Side-chain substitutions in a nanobody against an IclR helix-turn-helix protein

The starting design is a 119-residue nanobody that sits across helices and neighbouring loops of its target, an IclR helix-turn-helix domain-containing protein from Bacillaceae. All structures and binding outcomes here are predictions, with no experimental measurements behind them.

Target sequence: MACVNGNGKLTQSAKNILQAVENSPKSPADLSRELAIPMFKIRSSMRDMASMGLVQETEGAYQLAPGGKKMLDKSN

Starting nanobody: QVQLQESGGGLVQAGGSLRLSCAASGFTSNYYLEGWYRQAPGKEREFVAWIFPFGGTVYADSVKGRFTISRDNAKNTVYLQMNSLKPEDTAVYYCARDDFGTTDDDDYWGQGTQVTVSS

Here is the predicted structure of the unmutated complex.
Amino acid sequence: MACVNGNGKLTQSAKNILQAVENSPKSPADLSRELAIPMFKIRSSMRDMASMGLVQETEGAYQLAPGGKKMLDKSN
Amino acid sequence: QVQLQESGGGLVQAGGSLRLSCAASGFTSNYYLEGWYRQAPGKEREFVAWIFPFGGTVYADSVKGRFTISRDNAKNTVYLQMNSLKPEDTAVYYCARDDFGTTDDDDYWGQGTQVTVSS
Repeated sequence: MACVNGNGKLTQSAKNILQAVENSPKSPADLSRELAIPMFKIRSSMRDMASMGLVQETEGAYQLAPGGKKMLDKSN
Repeated sequence: QVQLQESGGGLVQAGGSLRLSCAASGFTSNYYLEGWYRQAPGKEREFVAWIFPFGGTVYADSVKGRFTISRDNAKNTVYLQMNSLKPEDTAVYYCARDDFGTTDDDDYWGQGTQVTVSS
């Protein structure tokens, strides 16, 4: 599941995930349930977003990182 | 003052290669998004490639498999390796940075470097 389109914009699924963690940390299981996205896709997306500096993992939960905030604000 | 300077552009035959460099001064952080964009005469500037903090990369569909963006933190320089060049790649190429470590909405842009691909 791609986080950024070939035109340099966040995908809708990436926006949904970043919005879901914007105000509180969430586990992959929480995100899978809330967004109705299979667990393997959530895990893959979280690894990708972490490598991009968009989210940060602490003790199994993910929270919005400053880079993710900036990317989300640009898309809104 | 932060400045970005592109280099490495020029004239090349179709099928050839060029390596663009974007050297930065005034930056002190590695927590930034850097990208390459291009603009052909009479066209809008278009996204080419991004390199994110911690190594993630994204490419425009038109350049996937041919272009590679990379970063050398020791030299504070980002590169765009362009292989299998086509006349359609002719444009002024710009680099730009967004510092993820600040709350500012500032984008920093280079001056541009011309790439011309002859058939």

Numbering runs sequentially along each chain rather than following an antibody scheme. The nanobody's third binding loop, CDR3, lays Phe100 against target Leu54, Gly67 and Met71, while its aspartates form salt bridges with target Lys70 and Lys74. In CDR2, Trp50, Phe52 and Val58 cover a patch including target Val4, Met52 and Met71. CDR1's Tyr31 hydrogen-bonds to the target backbone, and framework Phe47 rests on target Gly6 to Gly8. Each mutant is built on the best design so far, and its substitutions carry forward only if it ranks higher.

The first mutant combines Gly55→Gln and Phe100→Leu. Gly55 only grazes target Ser51, while Phe100 contacts target Leu54, Gly67 and Met71. Should the binder carry both substitutions, its affinity is predicted to fall. No reliable bound arrangement emerges. Leucine may fill the ring's space poorly, but glutamine could also strain a backbone that needs glycine's flexibility.

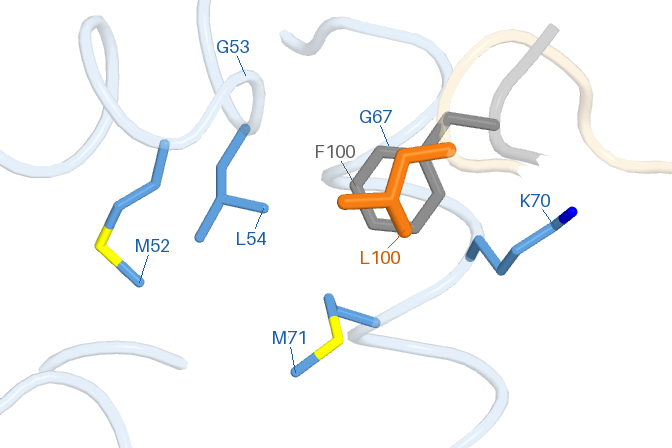
Phe100→Leu near target Leu54, Gly67 and Met71, with the old side chain gray, the new one orange and target residues blue. In every panel, a dashed line is a polar contact in that particular model; only those that persist from model to model count as bonds in the text.

Pro53→Asn replaces a CDR2 residue that lightly brushes target Ser51, Met52 and Gly53. This substitution is predicted to leave the nanobody far less able to bind. Its placement becomes uncertain. Since proline makes so little contact, its value may lie in restricting the backbone and shaping the loop.

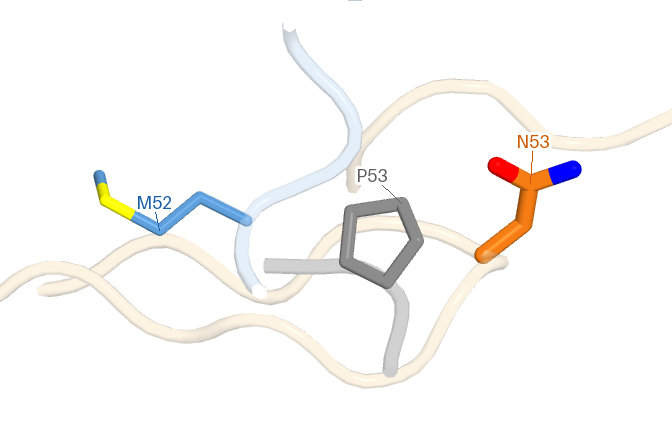
Pro53→Asn beside target Met52.

Val58→Tyr enlarges a CDR2 side chain that rests against target Val4. Computed binding resembles that of the best design so far, so valine stays. Tyrosine keeps the Val4 contact and also reaches target Met52, a reminder that added contact need not bring an advantage.

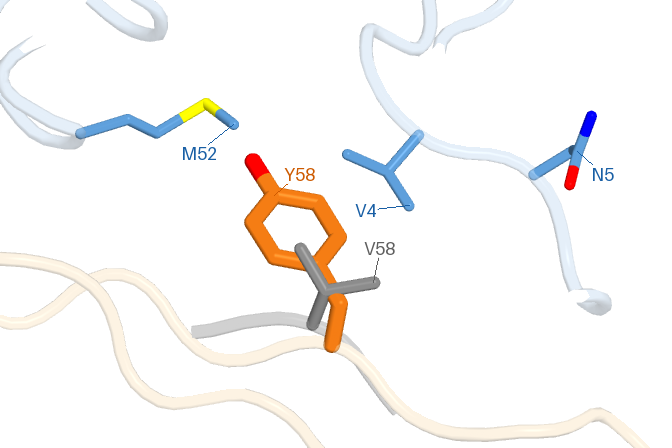
Val58→Tyr with target Val4, Asn5 and Met52.

Asp98→Ile replaces a CDR3 residue that forms salt bridges with target Lys70 and Lys74. Versus the best design so far, this mutant is predicted to be much the stronger binder, and Ile98 carries forward. Isoleucine lies against both lysines. Their long hydrocarbon stems may suit a nonpolar neighbour, which also avoids the cost of stripping water from a charge. Elsewhere, binder Trp50 gains a hydrogen bond to the backbone of target Gly8, while Trp50 and Phe52 lose contact with target Met71.

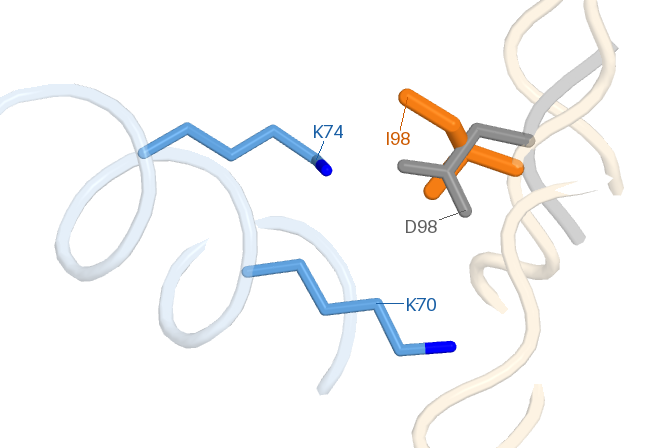
Asp98→Ile with target Lys70 and Lys74.

Phe100→Asn comes with Thr102→Ile, both in CDR3. Phe100 now touches target Gly53, Leu54, Gly67 and Met71, and Thr102's backbone hydrogen-bonds to target Lys70. Should the binder carry this pair, its expected affinity falls sharply. The new contacts cannot be assigned. Small, polar asparagine seems ill suited to a hydrophobic patch, though Ile102 may contribute.

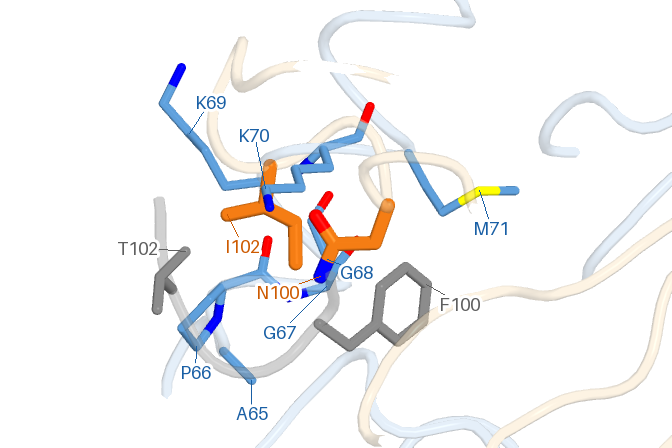
Phe100→Asn and Thr102→Ile laid onto the earlier pose, near target Gly67, Lys70 and Met71.

Phe54→Gly and Gly56→Ala alter CDR2, where Phe54 leans on target Ser51 and Gly56 now makes no consistent contact. The pair is predicted to leave the nanobody better able to bind, and both are kept. Gly54 forms a backbone-to-backbone hydrogen bond with target Ser51, Ala56 grazes target Met52, and binder Phe52 reaches target Val4. The loop may settle more comfortably, but neither substitution can be credited alone.

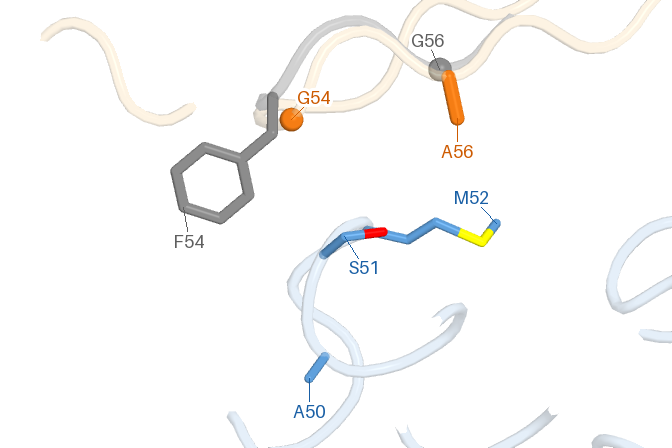
Phe54→Gly and Gly56→Ala with target Ala50, Ser51 and Met52.

Phe100→His and Thr103→Tyr change the ring beside target Leu54 and Met71 and a CDR3 threonine touching target Pro66. Modelled binding trails far behind that of the best design so far. No dependable complex results. Histidine is aromatic but may be too polar here, or tyrosine may crowd Pro66.

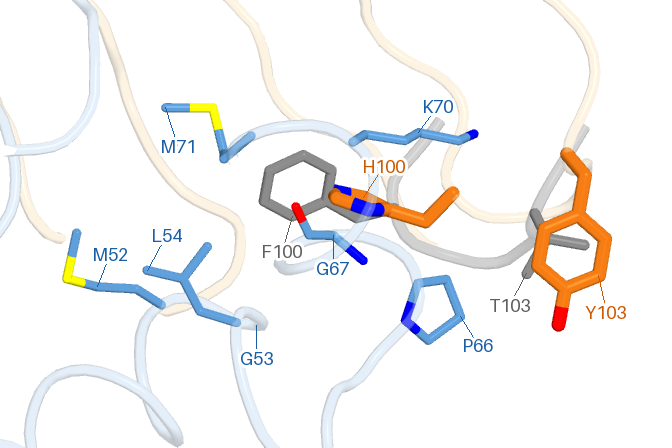
Phe100→His and Thr103→Tyr laid onto the earlier pose, near target Leu54, Pro66 and Met71.

Phe100→Ser changes the same ring, while Asp107→Trp replaces a CDR3 salt-bridge partner of target Lys74. Versus the best design so far, this mutant is expected to be a far weaker binder. Its position is unresolved. Removing a hydrophobic ring and a complementary charge could each be costly.

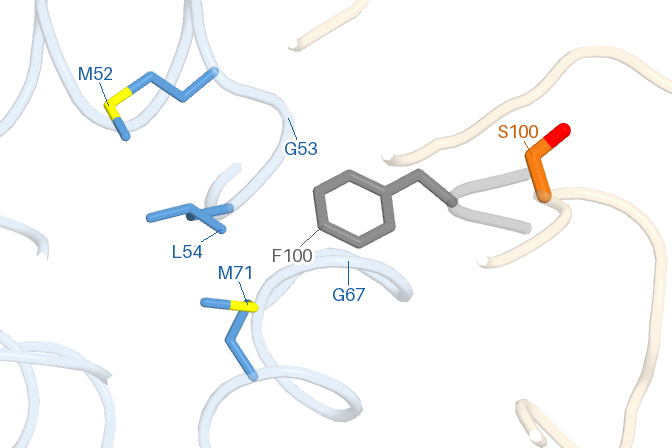
Phe100→Ser laid onto the earlier pose, near target Leu54, Gly67 and Met71.

Val58→Leu and Thr102→Gln alter residues that respectively touch target Val4 and hydrogen-bond through the backbone to target Lys70. Should the binder carry both, its affinity is predicted to drop steeply. There is no trustworthy pose, and the old contacts do not explain the result: leucine remains hydrophobic, and glutamine offers the same backbone groups.

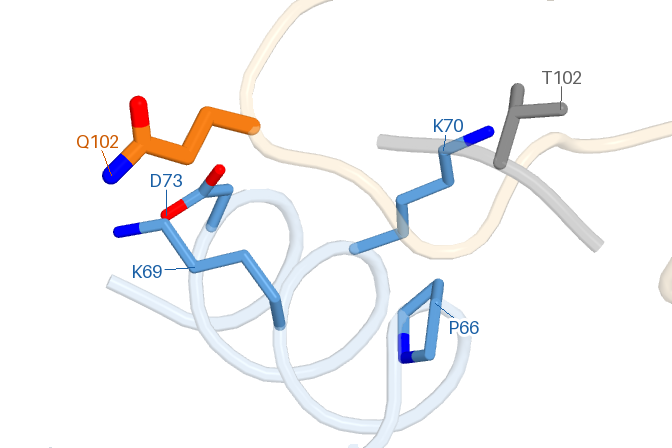
Thr102→Gln laid onto the earlier pose, near target Pro66, Lys69, Lys70 and Asp73.

Tyr31→Asn changes a CDR1 residue that by now only skims target Gly53. The substitution is predicted to leave the nanobody about as able to bind, and it is not kept. Asparagine finds no lasting contact, suggesting that this position contributes little in the current pose.

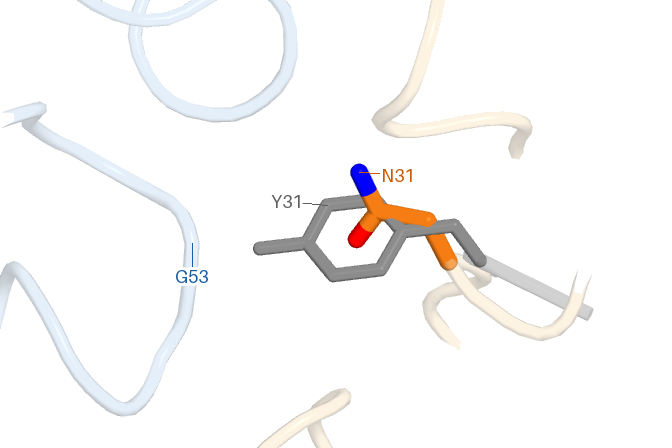
Tyr31→Asn beside target Gly53.

Val58→Phe comes with Asp99→Tyr. Val58 touches target Val4, and the backbone of Asp99, in CDR3, hydrogen-bonds to target Lys70. Predicted binding surpasses that of the best design so far, and both substitutions carry forward. Phe58 spans target Val4 and Met52, while Tyr99 keeps the backbone bond. Binder Pro53 and Ala56 close onto Met52 and binder Phe52 regains target Met71, though Gly54 loses its bond to target Ser51. Tighter hydrophobic packing may help, but tyrosine at 58 also reached Met52 without benefit, so that contact alone is an insufficient explanation.

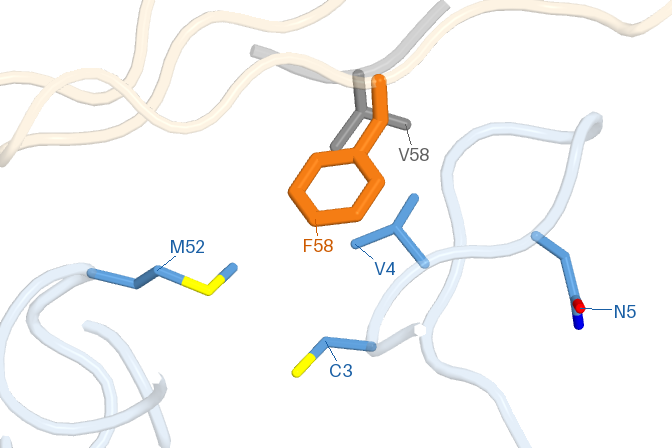
Val58→Phe with target Cys3, Val4, Asn5 and Met52.

Phe52→Leu and Asp106→Gly replace a CDR2 ring touching target Val4, Met52 and Met71 and a CDR3 carboxylate paired with target Lys70. Versus the best design so far, this mutant is computed to be much the weaker binder. It cannot be placed reliably. Reduced hydrophobic coverage, the missing salt bridge or a looser CDR3 could be responsible.

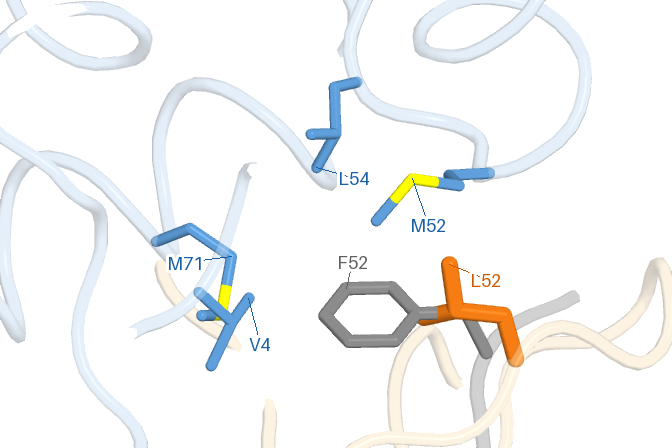
Phe52→Leu laid onto the earlier pose, near target Val4, Met52, Leu54 and Met71.

Ile98→Glu accompanies Phe100→Leu. Ile98 now rests on target Lys74, and Phe100 on target Gly53, Leu54, Gly67 and Met71. Should the binder carry both, its modelled affinity falls a long way. Glu98 touches target Lys70 and forms a salt bridge with Lys74. Leu100 keeps only Gly67, adding a backbone hydrogen bond there, and CDR2's contacts rearrange. Both substitutions may hurt, since leucine covers less surface and position 98 is acidic again.

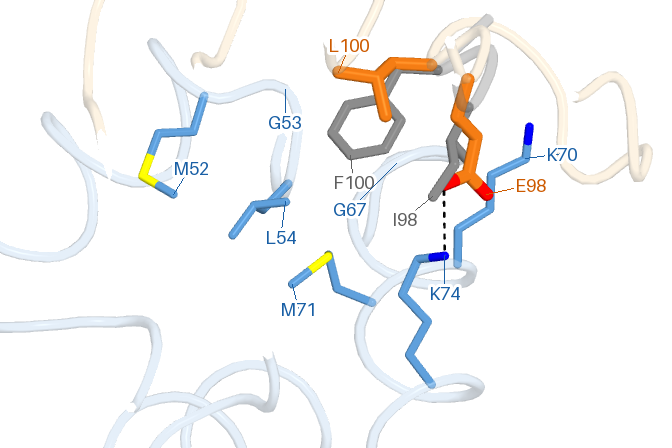
Phe100→Leu and Ile98→Glu with target Leu54, Gly67, Lys70, Met71 and Lys74.

Tyr59→Phe and Asp107→Asn alter a CDR2 residue just brushing target Gly6 and the salt-bridge partner of target Lys74. The pair is expected to leave the nanobody far less able to bind. No clear bound arrangement remains. Losing the charge seems the likelier cause, although the tyrosine hydroxyl could matter within the nanobody.

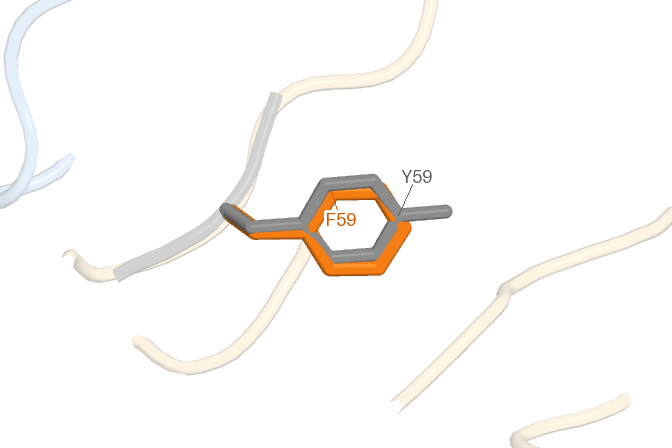
Tyr59→Phe laid onto the earlier pose, with no target residue near enough to draw.

Tyr31→Asn returns alongside Phe58→Ala. Tyr31 skims target Gly53, and Phe58 covers target Val4 and Met52. Computed binding falls far short of that of the best design so far. Asn31 has no consistent partner, Ala58 reaches only Val4, and binder Phe52 and Pro53 lose target Met71 and Met52 respectively. Because Tyr31→Asn alone was neutral in an earlier design, removing the ring at 58 is the probable cause.

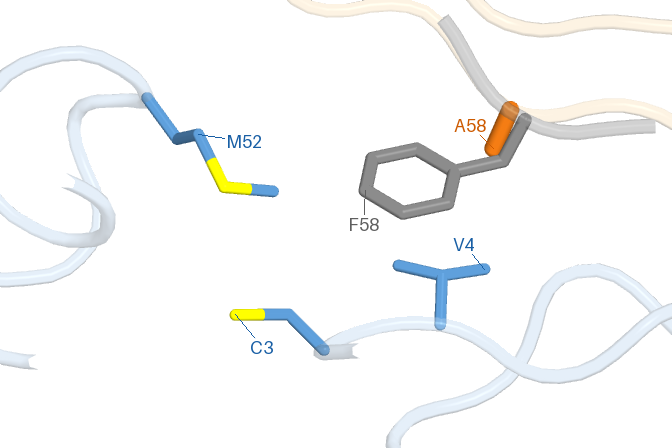
Phe58→Ala with target Cys3, Val4 and Met52.

Thr102→Trp enlarges a residue whose backbone hydrogen-bonds to target Lys70. Versus the best design so far, this mutant is predicted to be the weaker binder. Tryptophan meets target Ala65 and Pro66, but the Lys70 bond disappears, binder Thr103 leaves target Pro66 and Lys69, and binder Trp50 loses its bond to target Gly8. The new surface apparently does not repay the disturbed contacts.

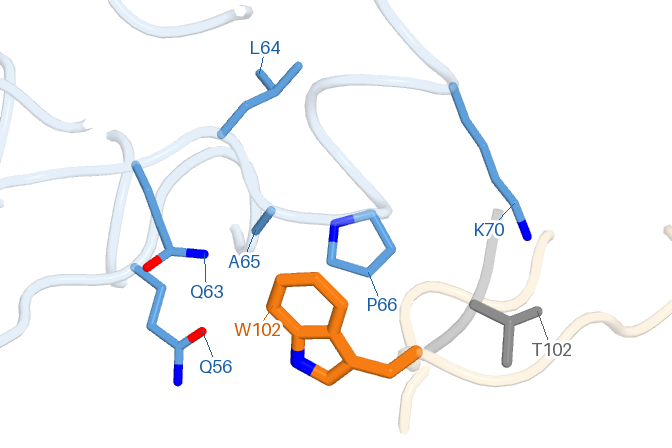
Thr102→Trp with target Ala65, Pro66 and Lys70.

Pro53→Leu replaces the proline that now sits against target Met52. Should the binder carry it, its affinity is expected to fall sharply. The bound geometry is uncertain. Both polar asparagine and hydrophobic leucine fare badly here, which supports a role for proline in shaping the loop.

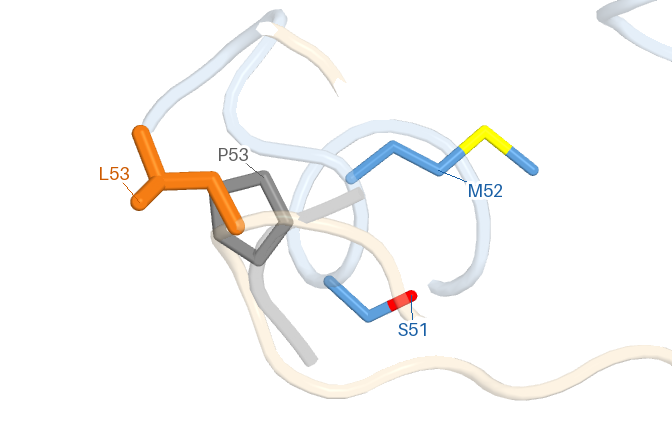
Pro53→Leu laid onto the earlier pose, near target Ser51 and Met52.

Tyr99→Asp is paired with Thr103→Ser. Tyr99's backbone bonds to target Lys70, and Thr103 touches target Pro66 and Lys69. The pair is predicted to leave the nanobody much less able to bind. The pose shifts: both new residues hydrogen-bond through their backbones to target Lys9, and Asp99 forms a salt bridge with target Lys74. Binder Asp106 loses target Lys70, and binder Phe52 loses target Met71. The added charge or the missing threonine methyl may move CDR3 out of place.

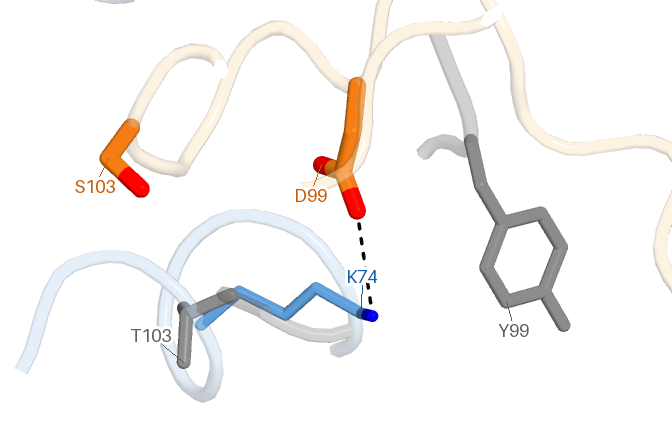
Thr103→Ser and Tyr99→Asp near target Lys74, with the old binder laid onto the new pose.

The best design overall carries Phe54→Gly, Gly56→Ala, Val58→Phe, Asp98→Ile and Asp99→Tyr. Its predicted binding ranks far above the start's, and its interface is modelled with confidence.

Final nanobody: QVQLQESGGGLVQAGGSLRLSCAASGFTSNYYLEGWYRQAPGKEREFVAWIFPGGATFYADSVKGRFTISRDNAKNTVYLQMNSLKPEDTAVYYCARIYFGTTDDDDYWGQGTQVTVSS

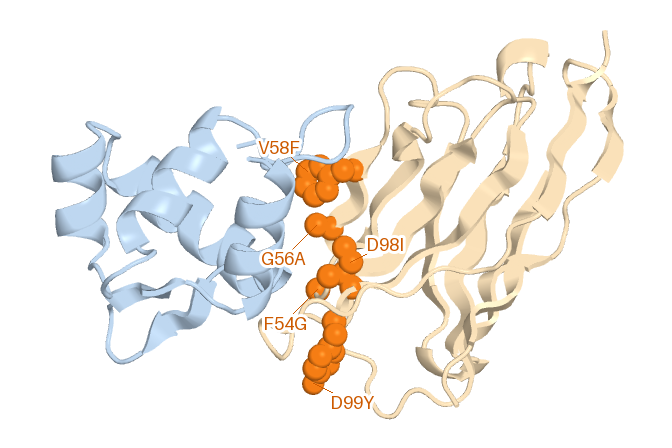
The final complex, with the target pale blue, the binder pale orange and side chains that differ from the start as orange spheres.

For this target, the predictions favor aromatic cover over its hydrophobic surface: binder Phe100 on target Leu54, Gly67 and Met71, and binder Phe52 and Phe58 around target Val4 and Met52. They favor proline at binder position 53, with small residues at 54 and 56 as a pair. Binder Phe47 and Trp50 meet the target loop around Gly8, but are never varied.

Near target Lys70 and Lys74, the clearest preference is nonpolar isoleucine over aspartate at binder position 98. The favored CDR3 also has Tyr99, Thr102 and Thr103, backbone hydrogen bonds from positions 99, 102 and 104 to target Lys70, and salt bridges from Asp106 and Asp107. The predictions argue directly against replacing Pro53 or putting tryptophan at 102. On evidence from paired substitutions only, they also discourage smaller or more polar residues at 100, shrinking 52 or 58, and removing the charges at 106 and 107.